Client: The target is the bacterial quinol monooxygenase YgiN: MLIVTGTIELDEDSVAPAREAARVMMEETRREDGCLTYEFAQVIGTETRFRIYEEWRDRAALEAHFATPHMATFRAALAGLNVVSRRLVTISDGRIEPL

The starting antibody Fv is: VH: QVQLVQSGAEVKKPGSSVKVSCKASGYTFKKLNINWVRQAPGQGLEWMGRILLSSILIDYNGKFKGRVTITADKSTSTAYMELSSLRSEDTAVYYCARGFGNGLKVSYWGQGTLVTVSS VL: DIVMTQTPLSLPVTPGEPASISCRSSKSLLDYWGIQYLYWYLQKPGQSPQLLIYQASKRASGVPDRFSGSGSGTDFTLKISRVEAEDVGVYYCAQSYGVTPTFGGGTKVEIK

This is the structural model for those sequences.
């Protein structure tokens, strides 16, 4: 299982169009065979900060994700947004246990 | 139209501090996104840090090791950059700017503030 | 920190002729979604820097179409199709991919 997670910071003018693009992206991505979790969340107490959390069955599933029509649409939408900063990581070989 | 107006030039002694102001106009109150960049005489540009007022987020260049403090006053739409423990190497023009980000079609820079550090 | 290397350092040009400036980053500037965090700035003599290009290839508002940016990953180019007298100054590439934005060393363009 592969996790993709982190945060992005947007300029305020980019927040509304980012929400709409992310909503569509989440709907389409959750239908992909290898997608286990796919979430974009606005951070409580902020207007412009978003938490990204994705779980993929394996790297092949993630690579297939990048070839999808909805990824191409999302990429085009992101090109019109002002992303001020971002920090994204992948986490592999994680062990999931109940808390 | 966004305008960024900075405070005037300053002459400082080594070991002292300087506080440069940057007043923004043409922004809505919650859209203040200010970067600080400096330029030593005859040299290139060096990013110092940024503040996003809407999220109260501040990022610093670690090269300054805590000598830089960025603050803002929402009521006056003014950002501040304070550099402490000044050295002769800190002699530079200090700019405030809104110009780092994908999707921006326009970049706004203040006029610059010359800070001279001499004994 | 991501190191940005510009070449040439100095570029004397004849008005009406093309010019080209190279910028190389020590790390790919292409993000997870395929967005590039590469910018070009011009600092005219006695002025503050001004944005020319964002996302490696997109012209900022009001920038003439004689300016174009290209490249991907680690290698980027700014081209001026026909240099005009008002284009003199120092050109900087910059990145905002990393935690700390960094600038190239600059390329001085001047009329010979």

Where does it sit?

Consultant: The modelled site spans target strands bearing Glu9, Glu54 and Arg86, helices bearing Phe66, Met71 and Leu78, and loops around Thr48 and Asn82. HC and LC mark the antibody's heavy and light chains, each numbered sequentially; residues without these labels are the target's. All structures and binding effects here come from computation, not experiment.

Client: What happens with serine in place of HC Phe100 and phenylalanine in place of LC Tyr37?

Consultant: That mutant is far inferior by the score. HC Phe100 only grazes Val84 in the starting design, while LC Tyr37 rests against Val83 and Arg86. The mutant has no reliable pose, and the loss of a ring cannot be separated from the loss of a hydroxyl.

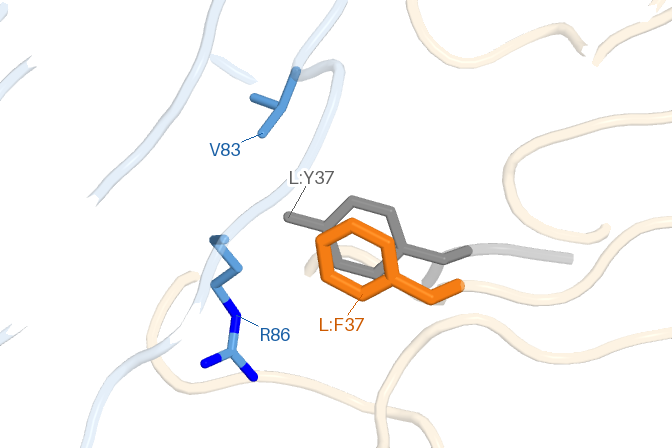
Phenylalanine in place of LC Tyr37 near Val83 and Arg86, with the old side chain gray, the new one orange and target residues blue. Only one of the repeated predictions is pictured each time, with dashes for its possible hydrogen bonds; the text goes by what most predictions agree on, which may be fewer bonds.

Client: And glycine in place of HC Asp59, in CDR-H2?

Consultant: It is predicted to bind more weakly. The aspartate has no consistent target contact and the mutant's placement is uncertain, so contacts do not explain this result.

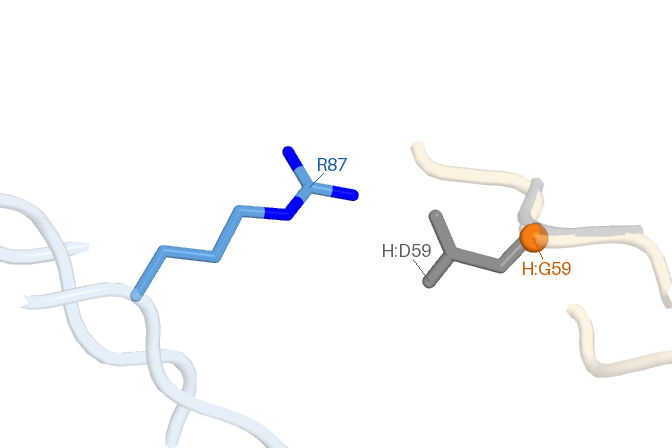
Glycine in place of HC Asp59, overlaid on the earlier pose near Arg87.

Client: What about glutamine in place of LC Tyr37, in CDR-L1?

Consultant: This is computed to be unfavorable, with no dependable pose. Glutamine is polar and flexible, and in this setting it may not replace the flat surface that tyrosine lays against Val83 and Arg86.

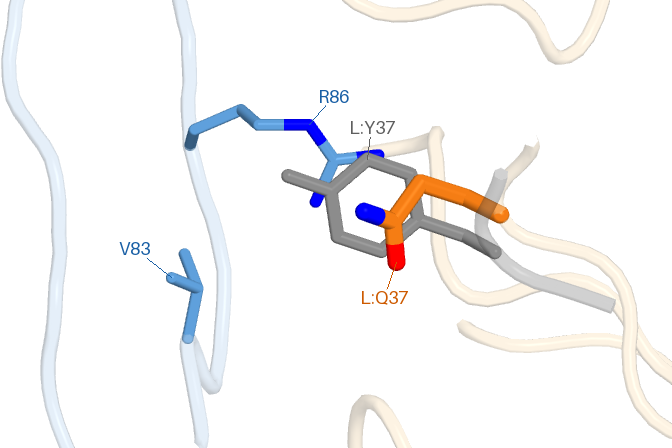
Glutamine in place of LC Tyr37, beside Val83 and Arg86.

Client: How does proline in place of LC Asp31 fare?

Consultant: Predicted binding is much weaker. The aspartate lies against Arg86 and forms a salt bridge with it. Proline removes the charge and constrains the backbone of CDR-L1, and either could explain why the model finds no clear pose.

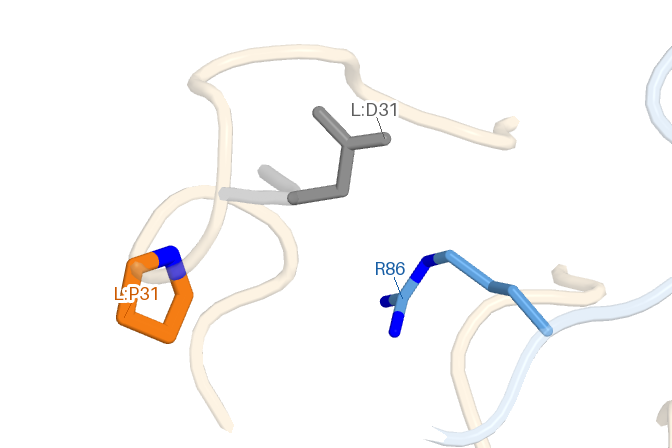
Proline in place of LC Asp31, overlaid on the earlier pose near Arg86.

Client: And isoleucine in place of the neighboring LC Tyr32?

Consultant: By the score it is greatly inferior. The tyrosine nestles among Val4, Leu62, Phe66 and Leu88 and hydrogen-bonds to Glu54. Isoleucine is hydrophobic but shorter, with no hydroxyl, so it probably cannot serve both roles. Its placement is unresolved.

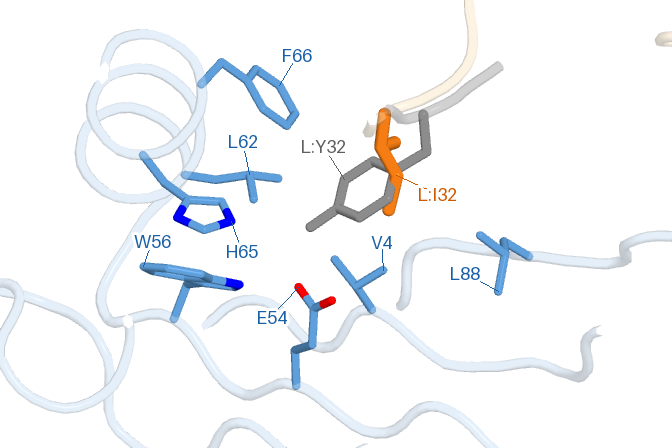
Isoleucine in place of LC Tyr32, with Val4, Glu54, Leu62, Phe66 and Leu88.

Client: What of glutamate in place of HC Asn33 with leucine in place of LC Trp33?

Consultant: The pair is computed to be highly unfavorable, and no trustworthy pose emerges. HC Asn33 only brushes Asp11 and Val84. LC Trp33 fills a hydrophobic pocket lined by Ile8, Phe40, Ile52, Met71, Phe74, Leu78 and Leu88, and its backbone hydrogen-bonds to Arg75. Leucine may underfill that pocket, or glutamate may repel Asp11; neither mutation is isolated.

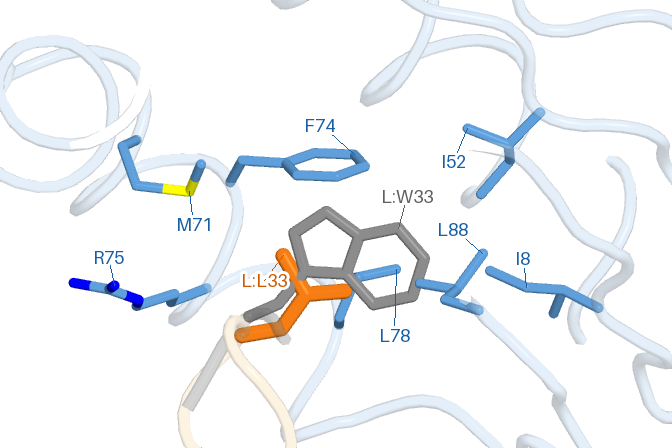
Leucine in place of LC Trp33, among Ile8, Ile52, Met71, Phe74 and Leu78.

Client: What does tryptophan in place of LC Tyr32 do?

Consultant: It is predicted to bind far more weakly, without a settled pose. Aromatic character alone seems insufficient. The larger indole may crowd the space by Val4 and Phe66, and it lacks tyrosine's hydroxyl for Glu54.

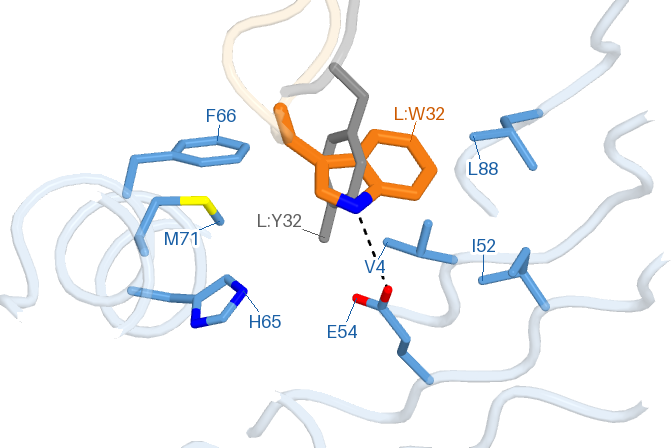
Tryptophan in place of LC Tyr32, with Val4, Glu54, Phe66 and Leu88.

Client: And valine in place of HC Leu52, in CDR-H2?

Consultant: The score is essentially unchanged. Both side chains lean on Glu9, suggesting that a smaller aliphatic group suffices. HC Arg50 loses touch with Val84 and HC Ser55 loses its hydrogen bond to Thr48, at no evident net cost. The starting design remains the running best.

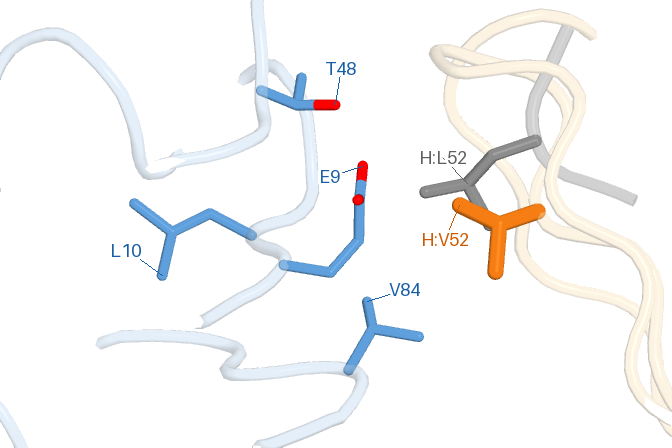
Valine in place of HC Leu52, near Glu9, Thr48 and Val84.

Client: How about isoleucine in place of LC Asp31?

Consultant: That is computed to be strongly unfavorable, with an uncertain pose. Like proline, isoleucine cannot form the salt bridge to Arg86. Since it lacks proline's backbone ring, the missing carboxylate is the simplest shared explanation.

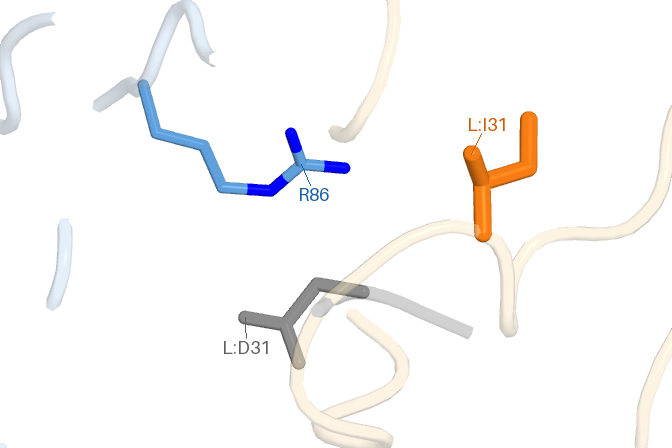
Isoleucine in place of LC Asp31, overlaid on the earlier pose near Arg86.

Client: And asparagine in place of LC Ser96, in CDR-L3?

Consultant: This mutant is predicted to bind more tightly and becomes the running best. Serine makes no lasting contact, whereas asparagine hydrogen-bonds to the Val84 backbone and, through its own backbone, to Arg86. The longer amide plausibly reaches a strand edge that serine cannot. That appears to outweigh losing the backbone bond from HC Asn102 to Val83 and the packing of LC Gln55 on Ala79 and LC Tyr97 on Arg86.

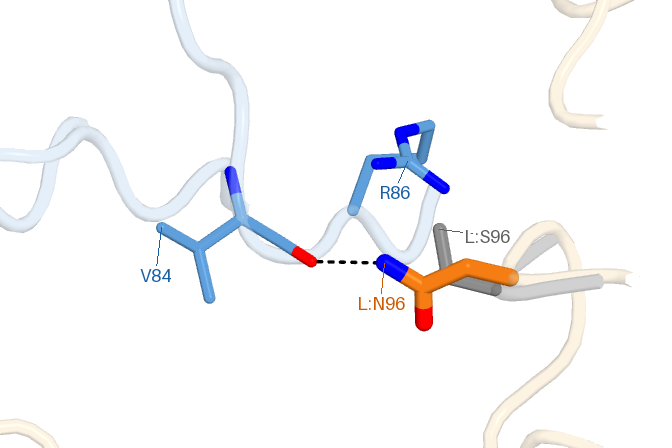
Asparagine in place of LC Ser96, beside Val84 and Arg86.

Client: On that background, what about aspartate in place of HC Arg50 and arginine in place of LC Tyr32?

Consultant: The combination is far inferior by the score and cannot be placed reliably. HC Arg50 lies against Val84 in the running best. Arginine at LC 32 could in principle pair with Glu54, but it would bring charge into largely hydrophobic surroundings. Either mutation could be responsible.

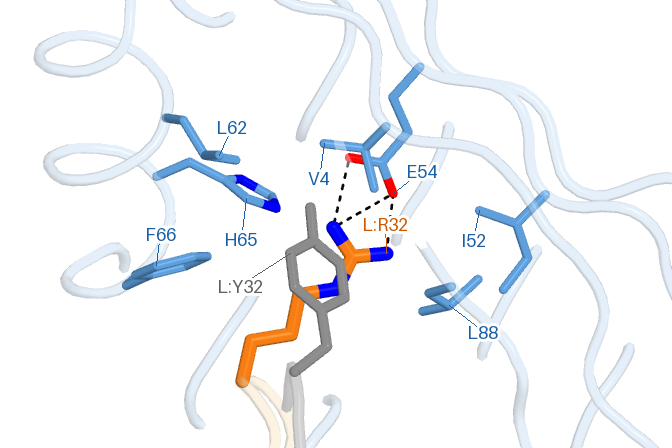
Arginine in place of LC Tyr32, with Val4, Glu54, Leu62, Phe66 and Leu88.

Client: What comes of serine in place of HC Gly101 and leucine in place of LC Tyr97?

Consultant: Together they are superior by the score, and both enter the running best. In CDR-H3, serine settles against Asn82, which glycine hardly reaches. LC Leu97, like the tyrosine, only skims Arg86. HC Asn102 regains Val83 and LC Gln55 regains Ala79, while HC contacts with Glu12, Thr48 and Val84 are lost. A closer fit to the Asn82 loop may help, but the credit belongs to the pair.

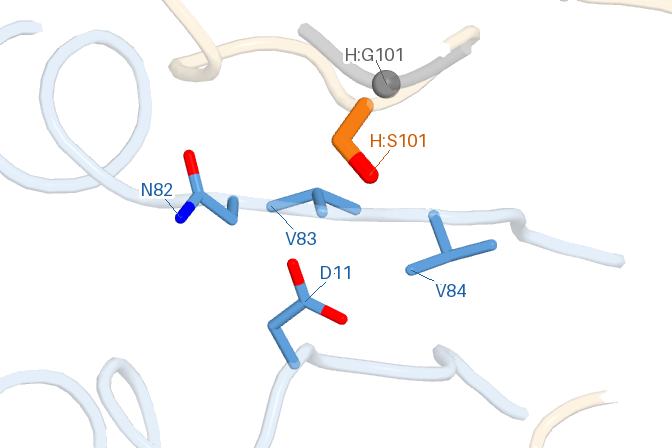
Serine in place of HC Gly101, near Asp11, Asn82, Val83 and Val84.

Client: And aspartate in place of LC Tyr32 with glutamate in place of LC Leu97?

Consultant: Much weaker binding is predicted. The pose shifts, and LC Asp32 forms a salt bridge with Arg86 and a backbone hydrogen bond to Arg75. It still touches Phe66 but gives up Val4, Glu54, Leu62 and Leu88. LC Glu97 is only marginally in contact with Arg86 and Arg87, and HC Ser101 leaves Asn82. The new charge pairing apparently cannot repay the lost packing, though the two mutations are confounded.

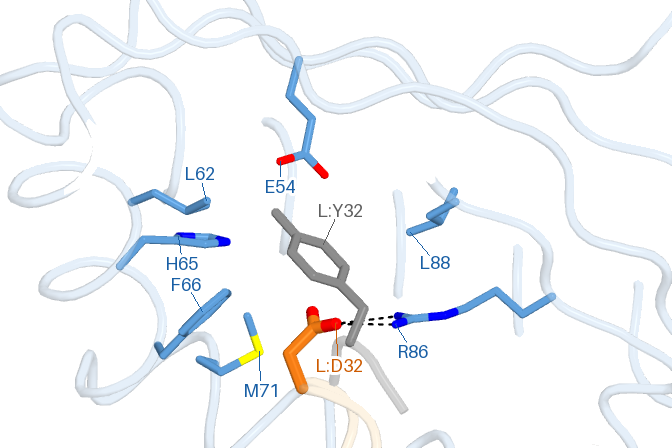
Aspartate in place of LC Tyr32, with Glu54, Phe66, Arg86 and Leu88.

Client: What about methionine in place of LC Gln55, in CDR-L2?

Consultant: It is inferior by the score. Both residues touch Ala79, but only glutamine hydrogen-bonds to its backbone. With size roughly preserved, the missing amide is the likely cause.

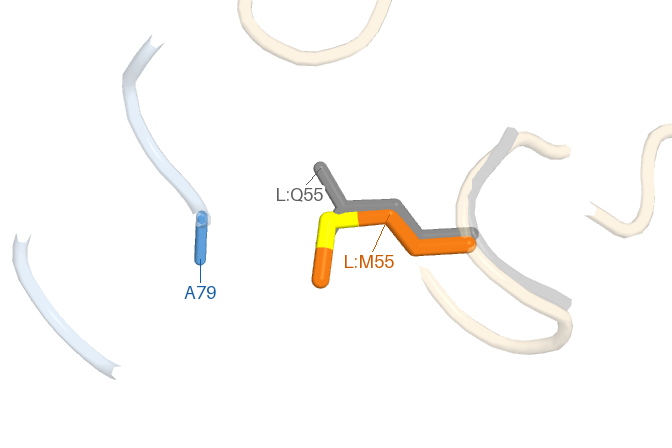
Methionine in place of LC Gln55, beside Ala79.

Client: And glycine in place of HC Lys31 with glutamine in place of LC Tyr37?

Consultant: The pair is computed to be favorable and joins the running best. In CDR-H1, the lysine's salt bridge to Asp13 gives way to a hydrogen bond from the glycine backbone to Glu12. LC Gln37 stays against Arg86 but lacks the hydrogen bond that tyrosine makes in this background. HC Ser54 gains backbone pairing with Glu47 and Thr48, and HC Asn33 meets Val84, so the heavy chain may be settling closer. The glutamine is unfavorable alone in the starting design, but the background has changed, so glycine cannot take sole credit.

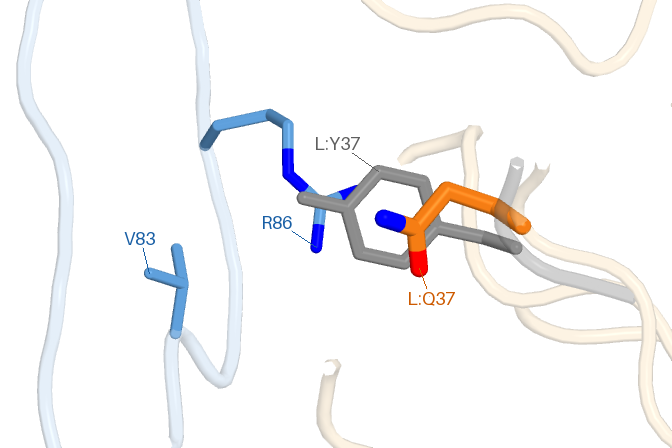
Glutamine in place of LC Tyr37, near Val83 and Arg86.

Client: How do serine in place of HC Lys30 and lysine in place of HC Gly103 fare?

Consultant: They are predicted to weaken binding greatly. HC 30 scarcely reaches Glu12 with either side chain. HC Gly103 pairs backbone to backbone with Leu81, whereas lysine loses that bond and lies against Asn82. The bonds from HC Asn33 to Asp11 and from HC Ser54 to the Glu47 and Thr48 backbones also disappear. A bulky residue may displace CDR-H3, although its effect is not isolated.

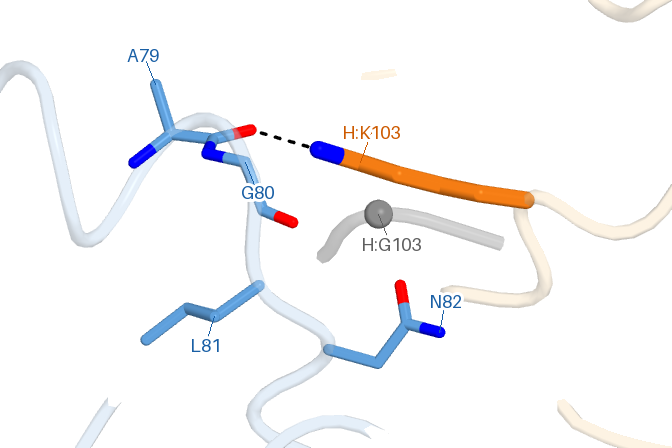
Lysine in place of HC Gly103, with the old binder overlaid on the new pose near Leu81 and Asn82.

Client: What about histidine in place of HC Leu32 and arginine in place of HC Leu52?

Consultant: This mutant is inferior by the score, so neither mutation is kept. Histidine makes faint contact with Asp11 and Asp13, where leucine has no steady partner. Arginine trades leucine's packing on Glu9 and Val84 for a salt bridge to Glu9 and hydrogen bonds to Thr48 and the Leu10 backbone. However, HC Ser54 loses its backbone bonds to Glu47 and Thr48, which may cost more than the pair gains.

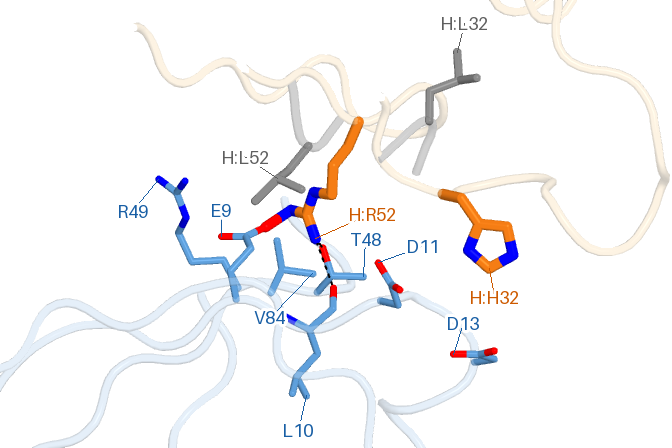
Arginine in place of HC Leu52 and histidine in place of HC Leu32, near Glu9, Leu10, Asp11, Asp13 and Thr48.

Client: Which design is best overall?

Consultant: The one with HC Gly31 and Ser101 and LC Gln37, Asn96 and Leu97. It is predicted to bind far more tightly than the start, with a confidently modelled interface: VH: QVQLVQSGAEVKKPGSSVKVSCKASGYTFKGLNINWVRQAPGQGLEWMGRILLSSILIDYNGKFKGRVTITADKSTSTAYMELSSLRSEDTAVYYCARGFSNGLKVSYWGQGTLVTVSS VL: DIVMTQTPLSLPVTPGEPASISCRSSKSLLDYWGIQQLYWYLQKPGQSPQLLIYQASKRASGVPDRFSGSGSGTDFTLKISRVEAEDVGVYYCAQNLGVTPTFGGGTKVEIK

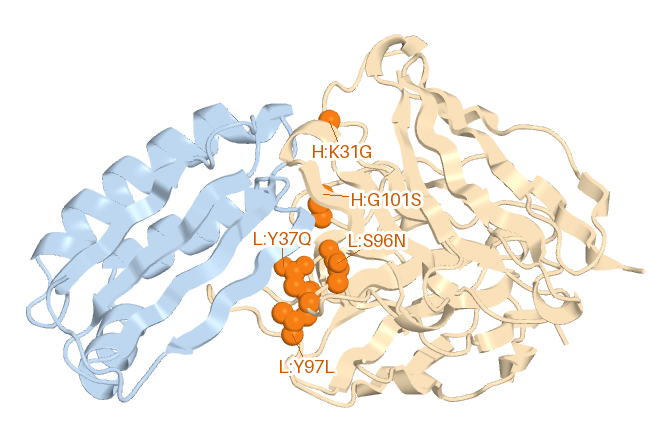
The final complex, with the target pale blue, the binder pale orange and side chains that differ from the start as orange spheres.

Client: So what does this target want from a binder?

Consultant: The predictions favor tyrosine at LC 32, combining hydrophobic packing with a hydrogen bond to Glu54, and a carboxylate at LC 31 facing Arg86. LC Trp33 fills the adjoining hydrophobic pocket, though its only replacement comes paired with another mutation.

They also favor amides that reach the target's backbone: LC Gln55 at Ala79 and LC Asn96 at Val84. On the heavy chain, the best model has small residues fitting closely, with HC Gly31 at Glu12, HC Ser54 at Glu47 and Thr48, HC Ser101 at Asn82 and HC Gly103 at Leu81. HC 52 accepts leucine or valine in the starting background, and HC Asp59 is worth keeping, pairing with Arg87 in the final model.

The predictions argue against replacing LC Tyr32, removing the charge at LC 31 or losing the amide at LC 55. More tentatively, they disfavor bulk at HC 103 and new salt bridges that come at the expense of existing packing or backbone hydrogen bonds.